Side-chain substitutions in a minibinder against a nuclear transport factor 2 family protein

The surface that the binder covers on its target, a nuclear transport factor 2 family protein, is assembled from several strands, part of a helix and the adjoining loops. It mixes acidic and other polar side chains with aromatic ones. The binder is a largely helical protein of 77 residues. All structures and statements about binding here come from calculation, with no experimental measurement behind them.

Target sequence: MTIQTTRLSDPAVRAFVAAVNAHDREAFRALLAPGATMADDGDDRNLDQWIDQEIFSSNGHMEVDNESNGGRALIARYRNDTWGEMRTRWDFTVDEDGRIARFETGQA

Starting binder sequence: MTRYEFIRAKFMKELPESEETVDMMVASIRKLVEKYSDSTAAEVLKRFRKVLKKEGVKLSFGALGWIQNQIEKLLAE

Predicted structure:
Amino acid sequence: MTIQTTRLSDPAVRAFVAAVNAHDREAFRALLAPGATMADDGDDRNLDQWIDQEIFSSNGHMEVDNESNGGRALIARYRNDTWGEMRTRWDFTVDEDGRIARFETGQA
Amino acid sequence: MTRYEFIRAKFMKELPESEETVDMMVASIRKLVEKYSDSTAAEVLKRFRKVLKKEGVKLSFGALGWIQNQIEKLLAE
């Protein structure tokens, strides 16, 4: 059962999911803290390259099935044109200004 | 087309890796599926991820998930 994006508990995470699904690069970058980092499968990646490859140039889309840790941890069905759909986990670190300082993702 | 040929073609199309690296990846999947034929796809993928780490190949979660699906199909054949 999908949790509607508007019902996600954390405002920063809600905006993150909305920006991914809208493919809104500018809104997405506005959510990030200066110097934000990310990891995929436990390895830090170049964030700008990763989001271009896995989200924006490949029509990434996520449907959230579960949230925990106050909405800062998600289980989602993520898909893109390159690799198809898989079950994923997402973990977010949100700073004192309400911006995403780090996100980590990988196979659930 | 065999499943290994299908996997190779996908890697050549989508990954920035050299043909030599792609061939190593496919050969490794074949060896691991054969060696661990009674294991789950997740366990075979775990061992494949160790090969990737040793060789310095970093794949996105999407690629890894796609590979796990292929391993599952190979184990069922």

In the starting model, binder residues K10, E14, L15, A63 and W66 gather around target W83. Binder L59 and F61 form backbone hydrogen bonds with target R45 and D40, respectively, while binder R49, S60 and Q68 make polar contacts with target D41, E54 and Q107. Each step ranks a variant against the reference, the best design up to that point, and substitutions always refer to the binder.

The series begins with A63W, which is predicted to weaken binding greatly. The alanine, in the binder's fourth helix, rests against target W83. With tryptophan there, the calculation cannot place the binder reliably, so new contacts cannot be described. A bulky indole probably does not fit where a methyl group did, and the starting design remains the reference.

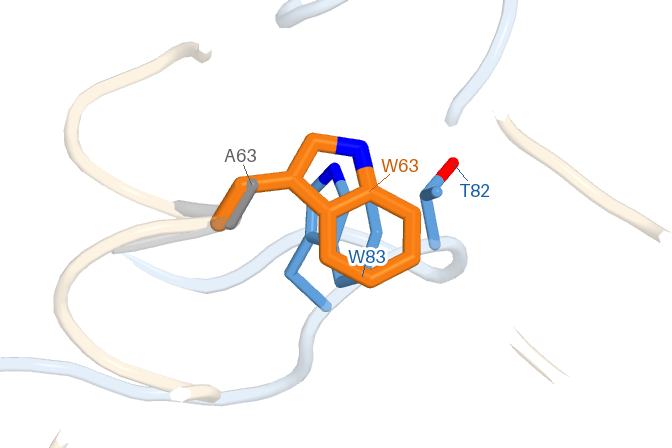
A63W laid onto the earlier design's pose near target T82 and W83, with the old side chain in gray, the new one in orange and target residues in blue. These views use one predicted model apiece and draw its polar contacts as dashes; the text counts only contacts that most of the models share.

R49K scores above the starting design. In the binder's third helix, both arginine and lysine form a salt bridge with target D41, so the contacts alone do not explain the gain. The compact ammonium group of lysine may meet this carboxylate in a better geometry than the broad guanidinium does. This variant becomes the reference.

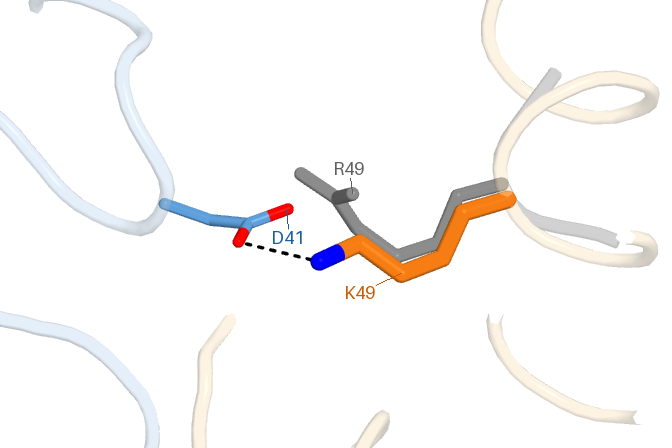
R49K shown with target D41.

S60T is predicted to strengthen binding. Like serine, threonine at this loop position lies against target E54 and hydrogen bonds to it. It retains the hydroxyl and adds a methyl branch, which may restrict the loop leading into the fourth helix. T60 is carried forward together with K49.

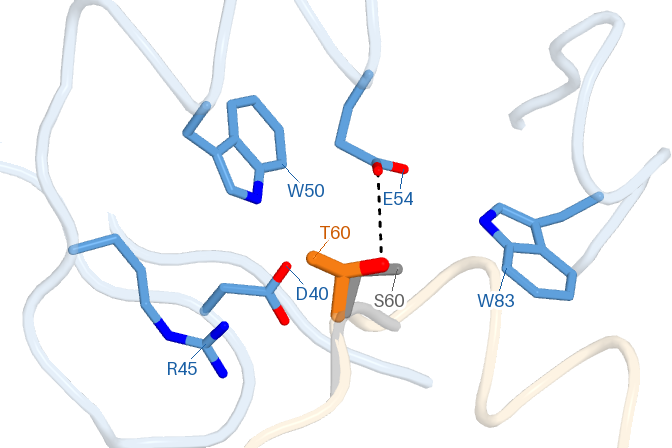
S60T among target D40, R45, W50, E54 and W83.

With E14K, the modelled interaction gets much weaker. The glutamate, in the first helix, lies against target T82 and W83. Lysine still touches W83 and donates a hydrogen bond to the backbone of T82, yet the added bond does not make a better design. Charge reversal is a possible cause, although the glutamate has no salt bridge with the target to lose.

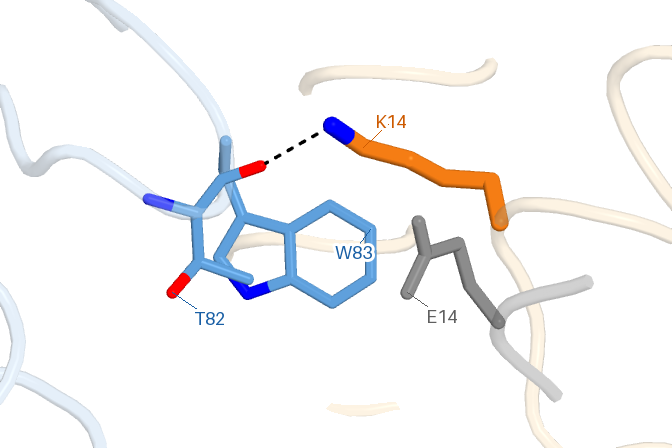
E14K beside target T82 and W83, with the old binder laid onto the new pose.

E14T scores below the reference. Threonine touches target T82 and W83 just as glutamate does, but it is shorter and uncharged. With the partners unchanged, the cost may lie in the missing negative charge or in threonine's poorer fit to a helix.

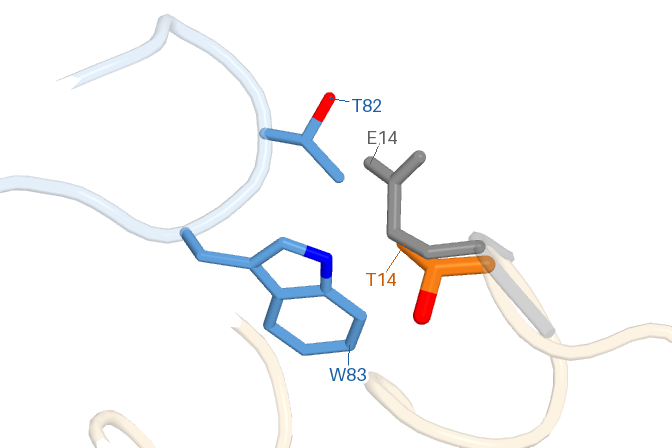
E14T next to target T82 and W83.

E14D leaves predicted binding about the same. Aspartate preserves the contacts with target T82 and W83, and it keeps the charge on a shorter side chain. Together, the variants at this position suggest that charge matters more than reach: an acid is tolerated, a neutral residue costs something and a basic one costs much more. The reference retains E14.

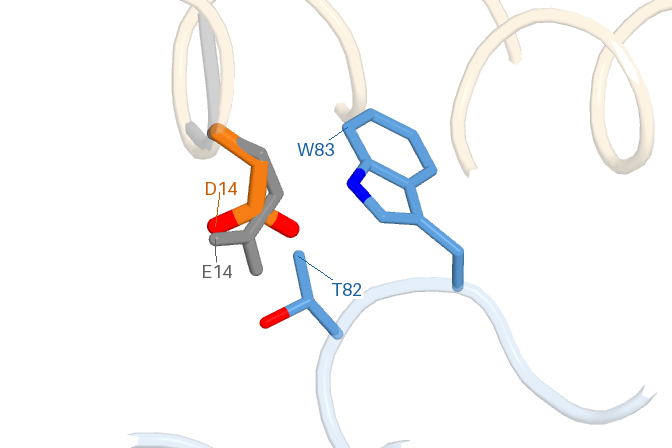
E14D alongside target T82 and W83.

The calculation is essentially indifferent to K73A. Neither lysine nor alanine at this position, late in the fourth helix, makes a persistent contact with the target. That probably explains why removing the charge matters so little, and the substitution is not kept.

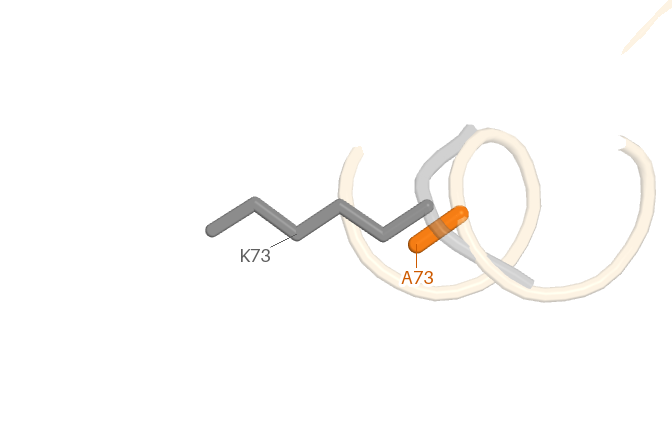
K73A, with no target residue near enough to be drawn.

F61T is favored by the calculation. The phenylalanine, at the start of the fourth helix, reaches across target D40, W50, Y78, M86, T88, W90, T105 and G106. Threonine gives up most of this contact and lies against target G106 and Q107, but it keeps the backbone hydrogen bond to D40 and adds a further hydrogen bond to that residue. A small polar partner for the aspartate appears to be worth more here than extensive aromatic contact. T61 joins K49 and T60 in the reference.

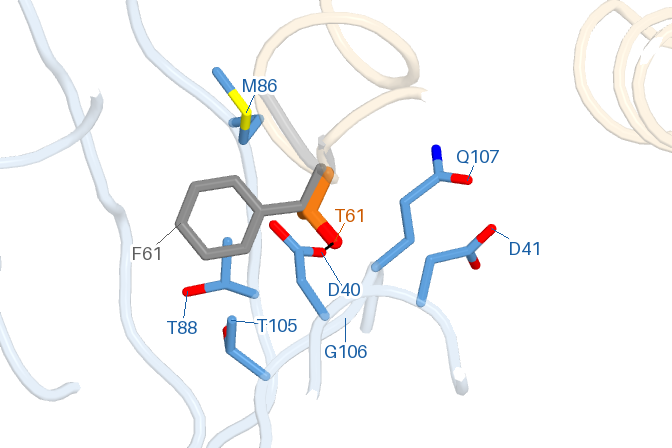
F61T surrounded by target D40, D41, M86, T88, T105, G106 and Q107.

G62S scores about level with the new reference. Glycine only grazes target E54, W83 and M86, whereas serine hydrogen bonds to E54 and leans on W83. The cost of taking the hydroxyl out of water may offset these additions, so glycine stays.

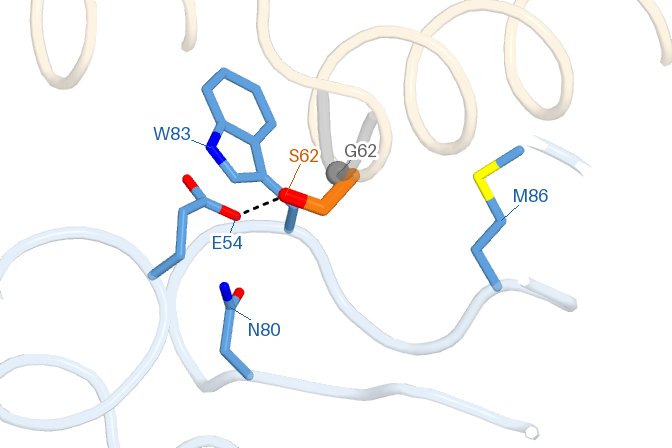
G62S near target E54, N80, W83 and M86.

L59T is predicted to diminish binding. Both residues, in the binder's short strand, make the same backbone hydrogen bond to target R45, so the interface contacts do not account for the loss. Leucine may help hold the strand against the rest of the binder, a role that a smaller, more polar residue would fill less well.

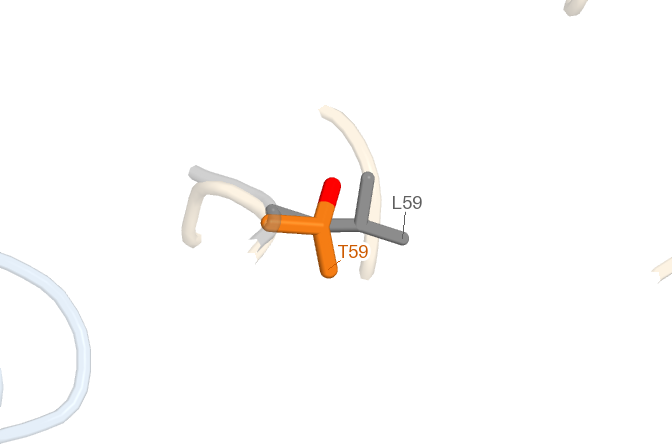
L59T, with no target residue within drawing distance.

N69T makes no appreciable difference to the modelled interaction. Asparagine, in the fourth helix, only brushes target E85, and threonine has no lasting contact with the target. So marginal a contact seems to contribute little, and the reference is unchanged.

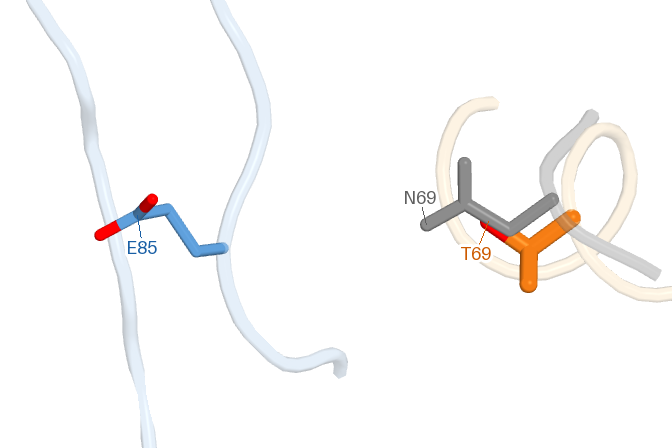
N69T shown with target E85.

G62Y is disfavored by the calculation. Where glycine hardly meets the target, tyrosine spreads over target W50, E54, Y78, W83, M86 and T88, much of the patch formerly covered by binder F61. Since serine is tolerated here, the bulk of the ring may be the difficulty, perhaps because it disturbs the seating of neighboring residues. Broader contact does not by itself improve the prediction.

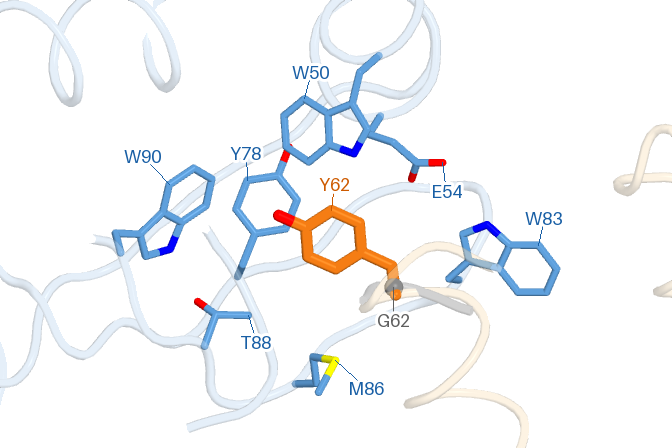
G62Y among target W50, E54, Y78, W83, M86, T88 and W90.

L64R scores far below the reference. The leucine, in the fourth helix, rests against target D41. Arginine maintains that contact and adds a salt bridge to it, but binder T61 loses its contact with target Q107. Because binder K49 already pairs with target D41, another long cationic side chain may crowd the site and shift the helix, outweighing the new attraction.

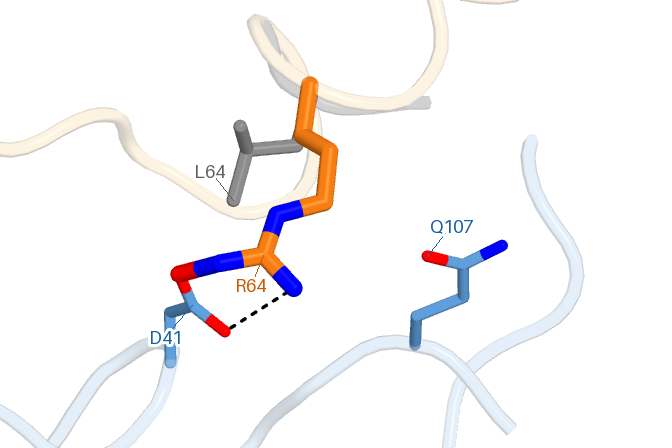
L64R beside target D41 and Q107.

Predicted binding is little changed by K58R. In the binder's strand, both side chains lie along target D43. Arginine gains a hydrogen bond to the backbone of target D44, but also brings its positive charge close to target R45. These effects plausibly cancel, and lysine is retained.

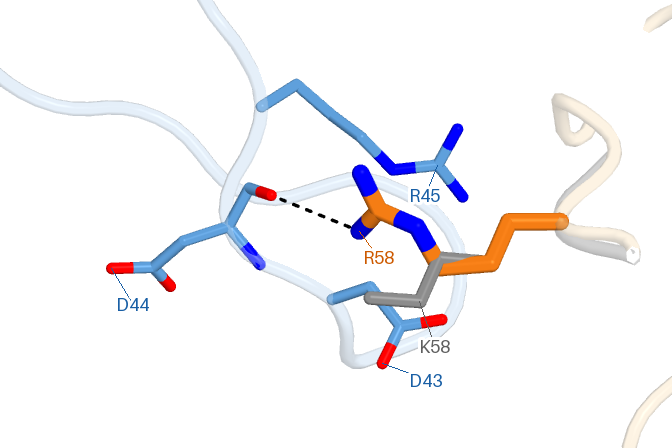
K58R next to target D43, D44 and R45.

S28A is neither favored nor disfavored by the calculation. This position in the second helix has no consistent contact with the target as either serine or alanine, so the hydroxyl appears to play no part in the interface. The substitution is not carried forward.

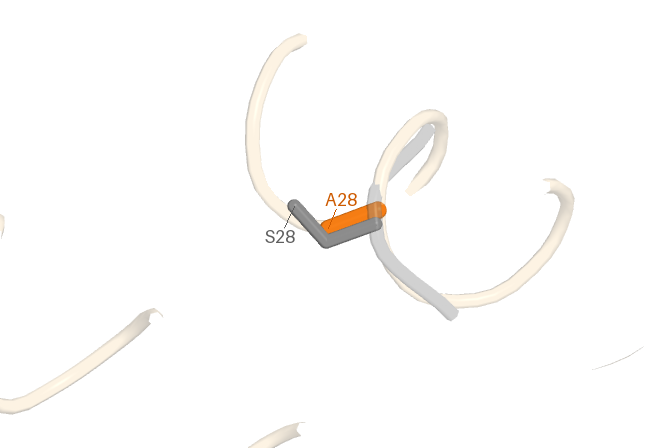
S28A, with no target residue close enough to appear.

The modelled interaction becomes far weaker with A63M. Methionine touches target W83, as alanine does, and finds no new partner for its longer side chain. Taken with the tryptophan variant, this suggests a tight space in which a small residue lets the fourth helix approach the target closely.

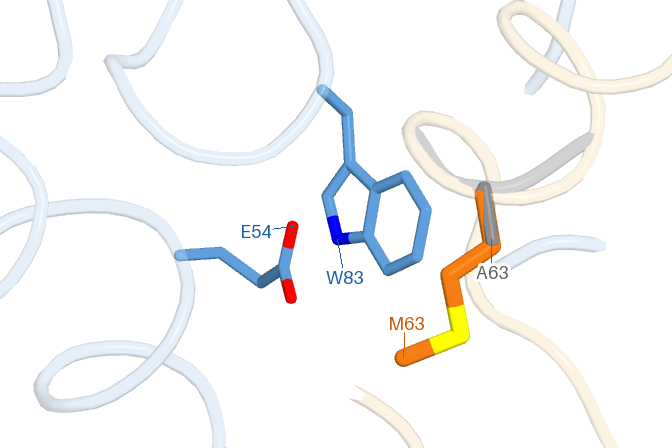
A63M near target E54 and W83.

T61E is predicted to diminish binding sharply. Threonine hydrogen bonds to target D40 and sits against target G106 and Q107, whereas the glutamate variant yields no dependable arrangement of the complex. Any explanation is therefore tentative, but replacing a hydroxyl with a longer, negatively charged side chain would remove a hydrogen bond donor and introduce repulsion beside the aspartate.

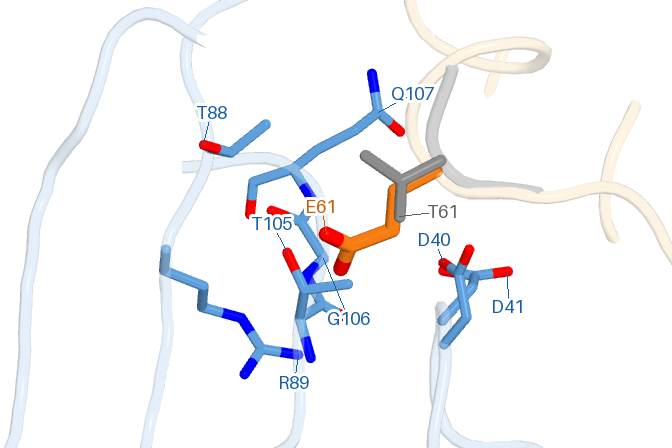
T61E laid onto the earlier design's pose among target D40, D41, T88, R89, T105, G106 and Q107.

The best design of the series is R49K+S60T+F61T. It scores far above the start, and its interface is predicted with confidence.

Final binder sequence: MTRYEFIRAKFMKELPESEETVDMMVASIRKLVEKYSDSTAAEVLKRFKKVLKKEGVKLTTGALGWIQNQIEKLLAE

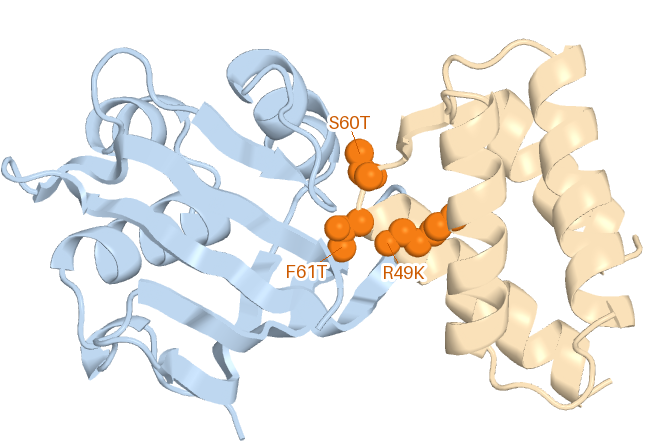
The whole final complex, with the target in pale blue, the binder in pale orange and the side chains of R49K+S60T+F61T as orange spheres.

The predictions favor a binder that meets this target's acidic residues with well-placed polar groups. At binder position 61 they prefer threonine, hydrogen bonded to target D40, over phenylalanine and, by a wide margin, over glutamate. Lysine at 49 is the preferred partner for target D41, with leucine at 64 alongside it. Threonine is favored at 60, where it still touches target E54 in the final model, although the earlier hydrogen bond is no longer evident. Leucine is preferred to threonine at 59, whose backbone binds target R45, and either lysine or arginine serves at 58.

Around target W83, the calculations favor alanine at binder position 63, glycine or serine at 62, and an acidic residue at 14. Binder K10, L15 and W66 complete this cluster, and binder Q68 hydrogen bonds to target Q107, although alternatives to these residues are untested. The changes to avoid, on these predictions, are bulky side chains at 62 and 63, glutamate at 61, arginine at 64 and loss of the negative charge at 14, even where they offer an extra contact.